Side-chain substitutions in a minibinder against an integron gene cassette protein

Target, an integron gene cassette protein from Planctomycetia (possibly one domain of it): MKTHLHVLVPTSTTLLGIVDAMEAILAPYRLKHDDTSQPNWQFDYLCLFEATLRCDETDAELPSEMHHYAGYISRVDRLRADVSAAAIVTPDGVWHDIHDFGYSMMNAAESNAAAQKKWSSYYRQLLENNPDCWVIETWAHS

Starting binder, a 68-residue minibinder: SREEALAKLARLREREARYQRNIVRFFRDDDDDDDEMSEDEEEKARFARERLSQFFGFFYDAIERLLQ

Co-folded model of the target and the binder:
């Protein structure tokens, strides 16, 4: 399974250390030694495959060279209103997931559409509650 | 310090190598059990690896300037 994942880290994190910070906050959710009985695992590896983050405003906090690669990293308060993901990890280390809202491959499409609407609203609320963060886009494989 | 910058550069290069391998795994898992990627998938993976190299290149350049 491939999960579109966003990770929030505080803006006190330097850009040079931001990938370290992402991996640290995700570490509790990584599958170790292929032990699928491990509680709370969510992924076995990460992929930085398609960087699609979009900003409505110029991101003056990033160096100009980095604007070509801004799809991986942005400030939360600069994101476009249509930005979303299937999961987000907040700075307190909690994994929030669309499946917590009743989304499942076993559901009818109408039920999944309702779950997605609830998730989108909750996702927006999580961003609004964490405005002083970087958002990092990655993909979690499981 | 110079030692700290060199250590950070080495960690970043190792991390990029891991993410580069992960791109190949990611596209293979998106298909049937066949180990061969289609031409379309090969192109997407090549493009993703190029973007990733450019992304990490920003960090390498910033650290190398500190070593200058």
């Amino acid at each position: 399974m491939k999960t579109h994942l966003h990770v929030l880290v505080p803006t006190s994190t330097t850009l040079l250390g931001i990938v370290d910070a992402m991996e640290a906050i995700l570490a509790p959710y990584r599958l170790k030694h292929d032990d699928t009985s491990q509680p709370n695992w969510q992924f076995d590896y990460l992929c930085l495959f398609e960087a699609t983050l979009r900003c409505d405003e110029t991101d003056a906090e990033l160096p100009s060279e980095m604007h070509h690669y801004a799809g991986y990293i942005s400030r939360v308060d600069r994101l476009r209103a249509d930005v979303s993901a299937a999961a987000i990890v907040t700075p307190d280390g909690v994994w929030h997931d669309i499946h917590d809202f009743g989304y499942s491959m076993m559901n009818a499409a109408e039920s999944n559409a309702a779950a997605q609407k609830k998730w989108s609203s909750y996702y927006r609320q999580l961003l609004e509650n964490n405005p002083d963060c970087w958002v990092i886009e990655t993909w979690a494989h499981s | 310090s110079r030692e700290e910058a060199l250590a950070k550069l080495a960690r970043l290069r190792e991390r990029e190598a891991r993410y580069q391998r992960n791109i190949v795994r990611f596209f293979r898992d998106d298909d049937d059990d066949d180990d061969e990627m289609s031409e379309d998938e090969e192109e997407k993976a090549r493009f993703a690896r190029e973007r990733l190299s450019q992304f990490f290149g920003f960090f390498y350049d910033a650290i190398e300037r500190l070593l200058q």

The site combines a helical part of the target, including Leu16, Val19, Asp20, Glu23, Tyr69 and Tyr72, with strand and loop residues, including Lys2, the stretch from Asp44 to Glu50, Trp139 and His141. The binder's first helix runs from target Asp20 and Glu23 toward the strands, while its second lies against target Leu48, Phe49 and the helical part. All structures are predicted, and all effects on binding are judged by computation rather than measured. Each design is built from and compared with the current lead, initially the starting binder. Substitutions always refer to the binder.

The first design combines R15S, F26W and A62E, and the modelled interface improves. On the first helix, binder Trp26 keeps the phenylalanine's backbone hydrogen bonds to target Lys2 and Tyr45 and its packing against Lys2, Cys47, Phe49 and Trp139, and also reaches His141. The larger ring plausibly fills this aromatic patch better. Binder Ser15 gives up the arginine's salt bridges to target Asp20 and Glu23, but binder Arg11 now pairs with Asp20. On the second helix, Glu62 packs against target Leu16, which alanine only grazed. The credit cannot be divided, and all three substitutions pass into the new lead.

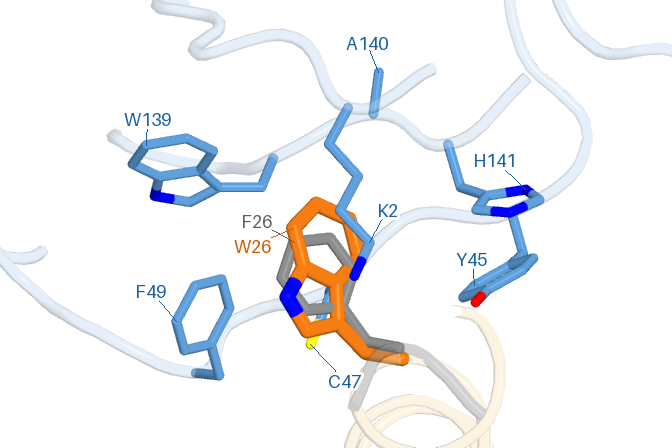
F26W beside target Lys2, Tyr45, Cys47, Phe49, Trp139 and His141, with the old side chain gray, the new one orange and target residues blue. Only one of the repeated predictions is pictured each time, with dashes for its possible hydrogen bonds; the text goes by what most predictions agree on, which may be fewer bonds.

With R25E, W26E and Q54G, predicted binding is much weaker, and no reliable pose emerges. In the lead, binder Arg25 forms a salt bridge with target Asp44 and rests on Tyr45, so glutamate would bring like charges together. A second glutamate replaces the large ring at binder position 26. Binder Gln54 makes a backbone hydrogen bond with target Tyr69, and glycine there may loosen the second helix.

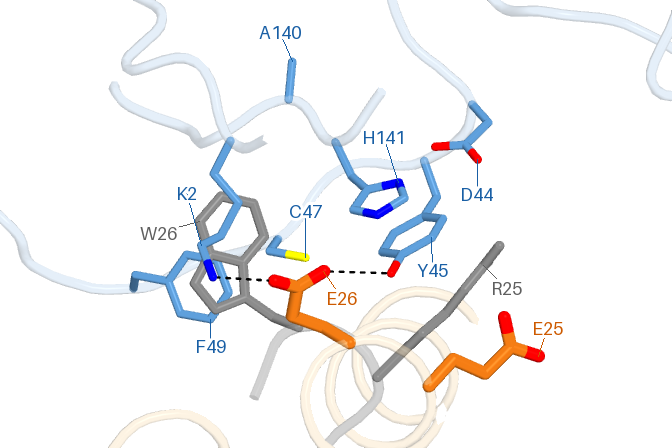
W26E and R25E with target Lys2, Asp44, Tyr45, Cys47, Phe49 and His141.

The set A48M, L52K and Q54G, all on the second helix, is predicted to destabilize the complex severely and leaves its geometry uncertain. Binder Ala48 and Leu52 ordinarily sit against target Phe49 and Leu48, respectively. Methionine may be too long for the alanine's space, and lysine brings a charge to a nonpolar contact. Gly54 could again contribute.

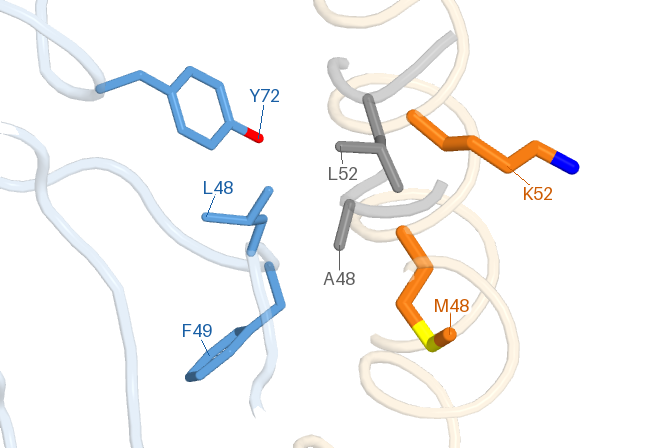
A48M and L52K, overlaid on the lead's pose, with target Leu48, Phe49 and Tyr72.

Together, F27Y, R51K and F56M are expected to hurt greatly. No dependable binding mode is found, so only the old contacts offer clues. Binder Phe27 packs against target Phe49, where an added hydroxyl might be hard to accommodate. Binder Arg51 hydrogen-bonds to the backbone of target Ala70, which lysine may not reach as well. Binder Phe56 only brushes target Val19, though it could support the binder's own fold.

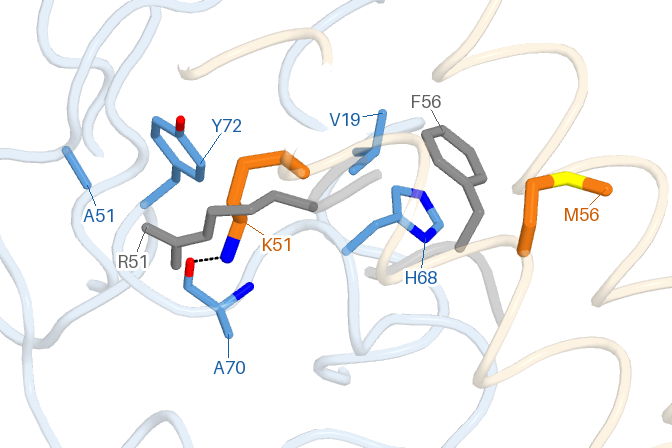
R51K and F56M with target Val19, Ala51, His68, Ala70 and Tyr72.

When I23M is paired with F58Y, the modelled interface deteriorates sharply. In the lead, binder Ile23 contacts target Cys47 and Phe49, and binder Phe58 contacts target Tyr69. Neither replacement holds a consistent contact, the binder shifts, and its Phe55 leaves target Val19. Branched isoleucine may fit the nonpolar surface better than flexible methionine, but the two substitutions cannot be separated.

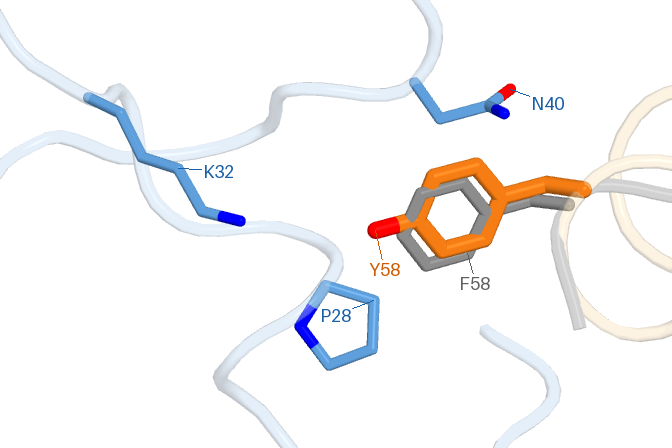
F58Y, with the old binder overlaid on the new pose, and target Pro28, Lys32 and Asn40.

W26Q with D29N is predicted to be strongly deleterious. Binder Gln26 retains a backbone hydrogen bond to target Lys2 and packing on Cys47, but loses the tryptophan's contacts with Tyr45, Phe49, Trp139 and His141. Binder Asn29 drops the aspartate's hydrogen bond to target Tyr45. Nearby, binder Asn22 loses its hydrogen bond to the target Leu46 backbone, and binder Ile23 leaves target Phe49. The large ring may therefore help seat this whole stretch of helix.

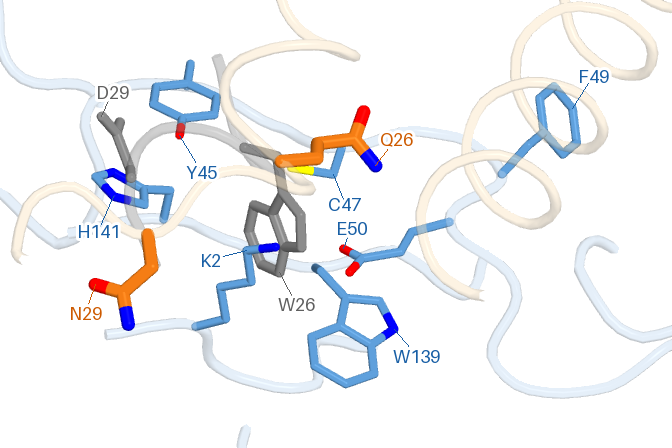
W26Q and D29N with target Lys2, Tyr45, Cys47, Phe49, Trp139 and His141.

The combination of K8R, I63L and L66I is predicted to be neutral. Binder Arg8 gains a salt bridge with target Asp20 and a hydrogen bond to the backbone of Leu16, a residue that lysine scarcely met. Binder Leu63 packs on target Leu16 as isoleucine did, and position 66 stays marginal. The added polar contacts may lie too exposed to count for much. These substitutions are not kept.

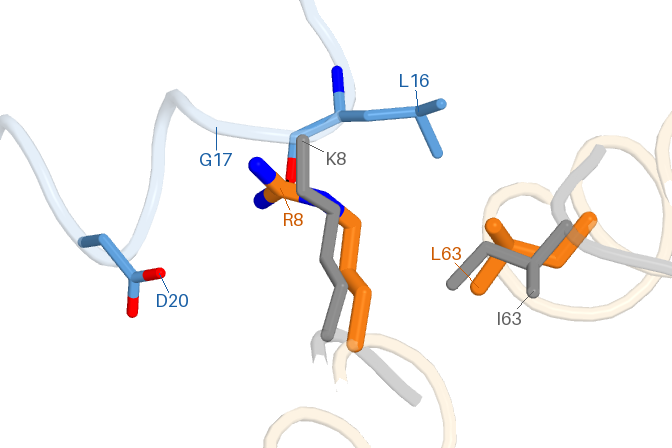
K8R and I63L with target Leu16, Gly17 and Asp20.

For K8M, N22T and Q54E, predicted binding is far weaker, with no trustworthy placement of the binder. Its Asn22 had packed on target Tyr45 and hydrogen-bonded to the Leu46 backbone. Threonine is shorter and less suited to a helix, so it may fail to reach that strand. Binder position 8 is peripheral, but Glu54 alters the residue beside target Tyr69 and could share the blame.

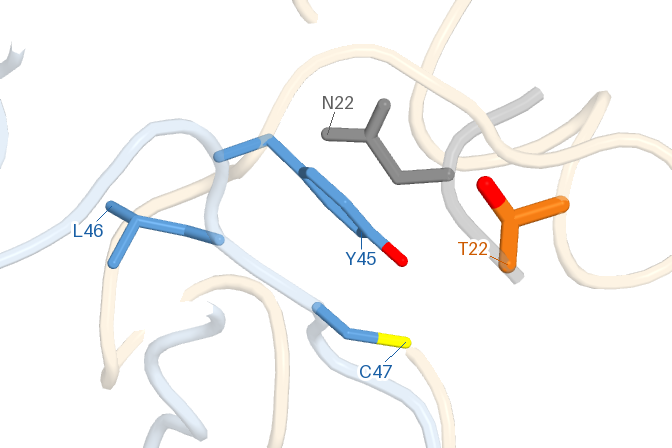
N22T, overlaid on the lead's pose, with target Tyr45, Leu46 and Cys47.

Introducing R11Y and E62Y is expected to hurt. Binder Tyr11 packs on target Asp20 and hydrogen-bonds to Asp20 and Glu23, but the arginine's salt bridge is gone, and this acidic patch may prefer a positive charge. Binder Tyr62 meets target Leu16 as glutamate did. Farther away, binder Asp29 gains contact with target His141 while binder Ile23 loses target Phe49.

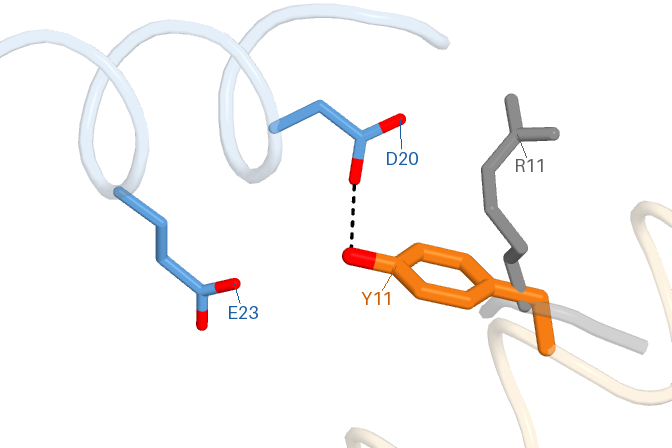
R11Y with target Asp20 and Glu23.

A design carrying Y19W, R25H and F58Y is predicted to destabilize the complex greatly. Binder Trp19 keeps the tyrosine's hydrogen bond to target Glu23 and its packing on Leu46 and Leu48, and extends to Met22 and Cys47. Binder Tyr58 adds target His68 to its Tyr69 contact. However, binder His25 keeps only the packing on target Tyr45, without the Asp44 salt bridge. The binder's Asn22, Ile23 and Asp29 also lose their links to target Leu46, Phe49 and Tyr45, respectively. The new contacts apparently cannot offset a poorer fit along the strand.

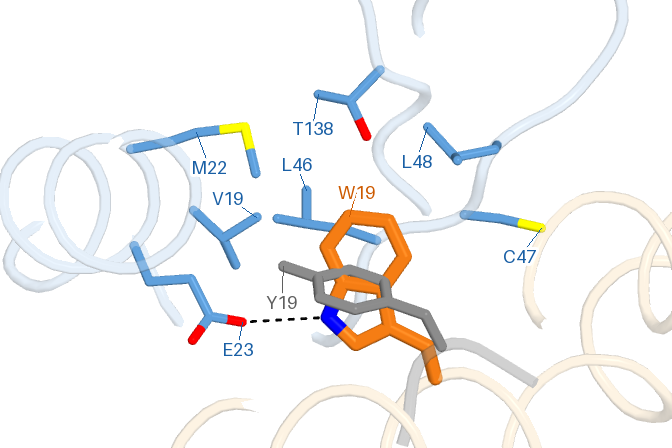
Y19W with target Val19, Met22, Glu23, Leu46, Cys47 and Leu48.

After L12M and Y19N, the modelled interface deteriorates. Binder position 12 only skims target Leu16 with either side chain, which points to position 19 as the likelier cause. Tyrosine there spans polar and nonpolar surfaces, hydrogen-bonding to target Glu23 while packing on Glu23, Leu46 and Leu48. The small asparagine keeps only Leu48.

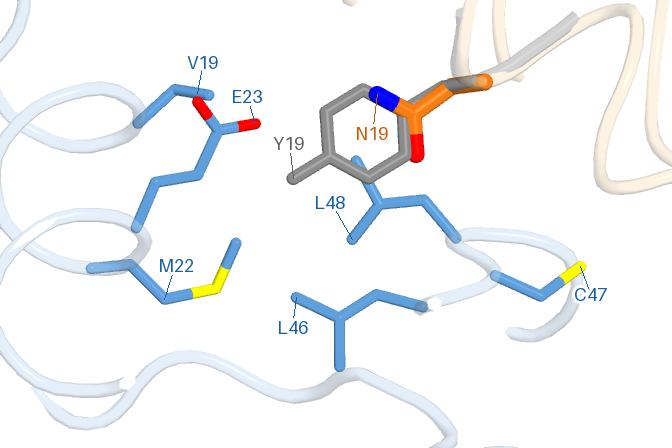
Y19N with target Val19, Met22, Glu23, Leu46, Cys47 and Leu48.

S15E and R25L together make predicted binding much weaker, and the pose becomes unreliable. Binder Ser15 lies at the edge of target Glu23, where glutamate could be repelled. Leucine at binder position 25 might still cover target Tyr45 but cannot pair with Asp44. Both substitutions thus make the binder less complementary to the target's acidic residues.

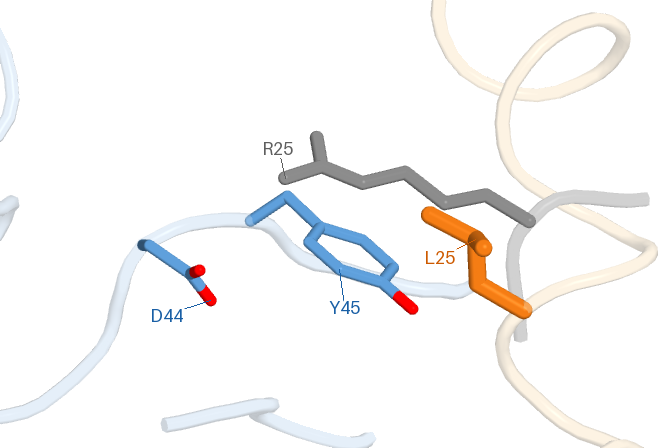
R25L, overlaid on the lead's pose, with target Asp44 and Tyr45.

The substitutions L12F, R25Y and R51I are predicted to be highly deleterious. Binder Phe12 gains packing on target Leu16 and Val19, and binder Ile51 trades the hydrogen bond to target Ala70 for packing on Leu48 and Tyr69. Binder Tyr25 makes a backbone hydrogen bond with target Lys2 but loses Asp44 and Tyr45. Once more, binder Asn22 parts from the target Leu46 backbone and binder Ile23 from target Phe49. Extra nonpolar contact seems a poor exchange for these interactions.

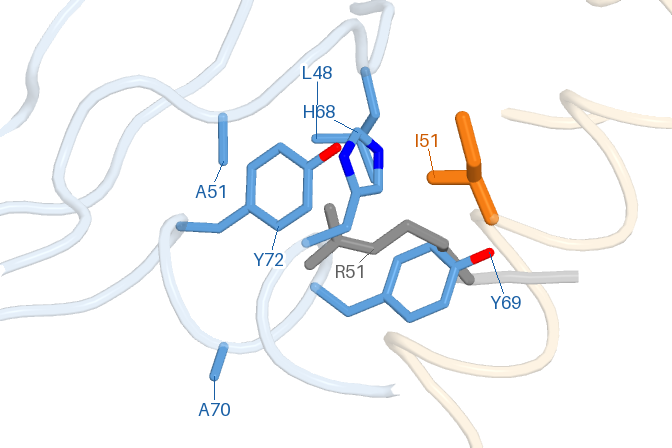
R51I with target Leu48, Ala51, His68, Tyr69, Ala70 and Tyr72.

Combining I23W, W26D and F55M is expected to hurt severely, and no convincing complex forms. Tryptophan at binder position 23 may crowd target Cys47 and Phe49, while aspartate at 26 puts a small charged group on the aromatic patch. Methionine removes the ring of binder Phe55, which had packed among target Val19, Tyr69, Tyr72 and Ile73. Any of these could account for the result.

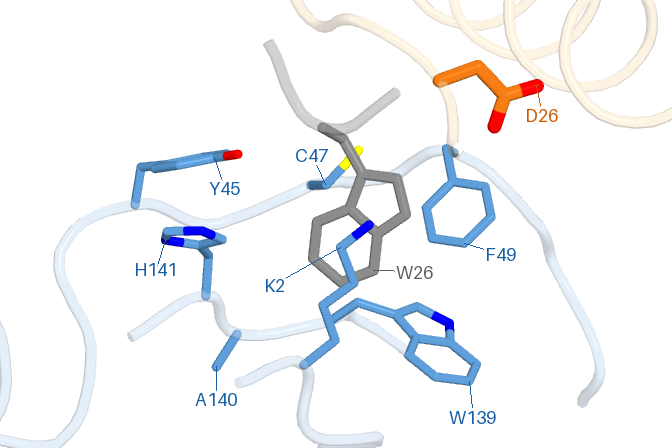
W26D, overlaid on the lead's pose, with target Lys2, Tyr45, Cys47, Phe49, Trp139 and His141.

With K8T and E39P, predicted binding is stronger. Binder Lys8 had only a glancing contact with target Leu16, and neither Thr8 nor Pro39 touches the target consistently, so contacts do not explain the gain. Proline near the start of the second helix might steady the binder itself. Both substitutions are carried forward in the new lead.

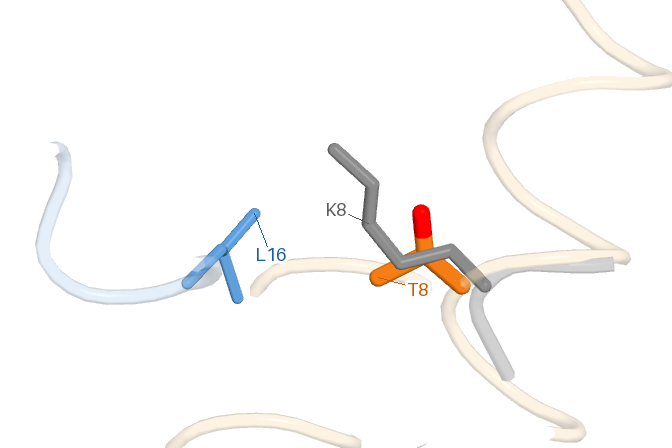
K8T with target Leu16.

Adding D30Q, F56Y and F58I is predicted to stabilize the complex. Binder Ile58 packs on target His68 and Tyr69, whereas Phe58 in the current lead lies on Glu65 and Met66. Binder Tyr56 remains marginal, near target Val19 and Leu48. Binder Gln30 gives up the aspartate's salt bridge with target Lys2, and binder Arg25 loses a backbone hydrogen bond with target Tyr45, but binder Trp26 gains packing on that tyrosine. Better nonpolar fit may outweigh the polar losses, although no substitution is tested alone. This design becomes the lead.

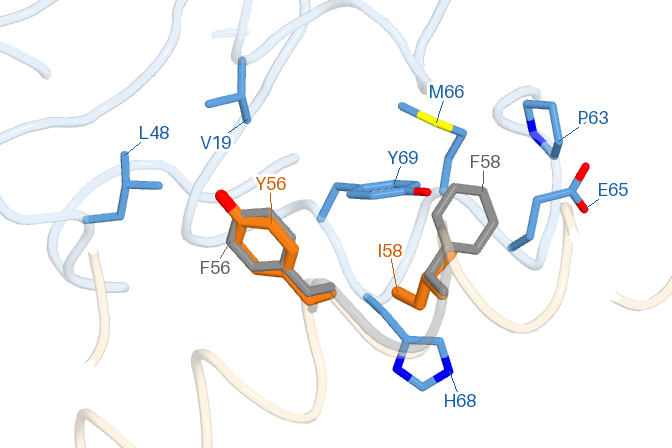
F58I and F56Y with target Val19, Leu48, Glu65, Met66, His68 and Tyr69.

That lead is the best design overall, carrying K8T, R15S, F26W, D30Q, E39P, F56Y, F58I and A62E. Its interface is modelled with confidence, and its predicted binding is far stronger than that of the starting binder.

Final binder: SREEALATLARLRESEARYQRNIVRWFRDQDDDDDEMSPDEEEKARFARERLSQFYGIFYDEIERLLQ

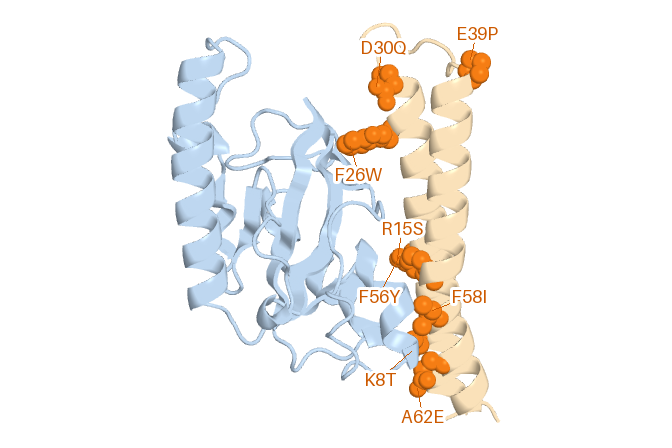
The whole final complex, with the target pale blue, the binder pale orange and side chains that differ from the start as orange spheres.

Because every design changes several residues, the preferences at individual positions are inferences. On the binder's first helix, the predictions favor a large aromatic residue at 26, best represented by tryptophan, against target Lys2, Tyr45, Cys47, Phe49, Trp139 and His141. They favor Arg25 and Arg11 opposite target Asp44 and Asp20, Tyr19 spanning target Glu23, Leu46 and Leu48, and Asn22 bonded to the target Leu46 backbone. Binder Arg18, never varied, also pairs with target Glu23.

The rest of the favored interface is largely nonpolar. Binder Ile23, Phe27 and Ala48 meet target Phe49, and binder Leu52 meets target Leu48. Binder Phe55 and Ile58 cover the region around target Tyr69, while binder Phe59, Glu62 and Ile63 lie on target Leu16. Binder Arg51, which pairs with target Glu50 in the final complex, and Gln54 are best retained. The predictions disfavor smaller polar or acidic residues at binder position 26, loss of arginine at 25, added negative charge facing the target's acidic residues, and extra bulk that comes at the expense of the contacts with target Leu46 and Phe49.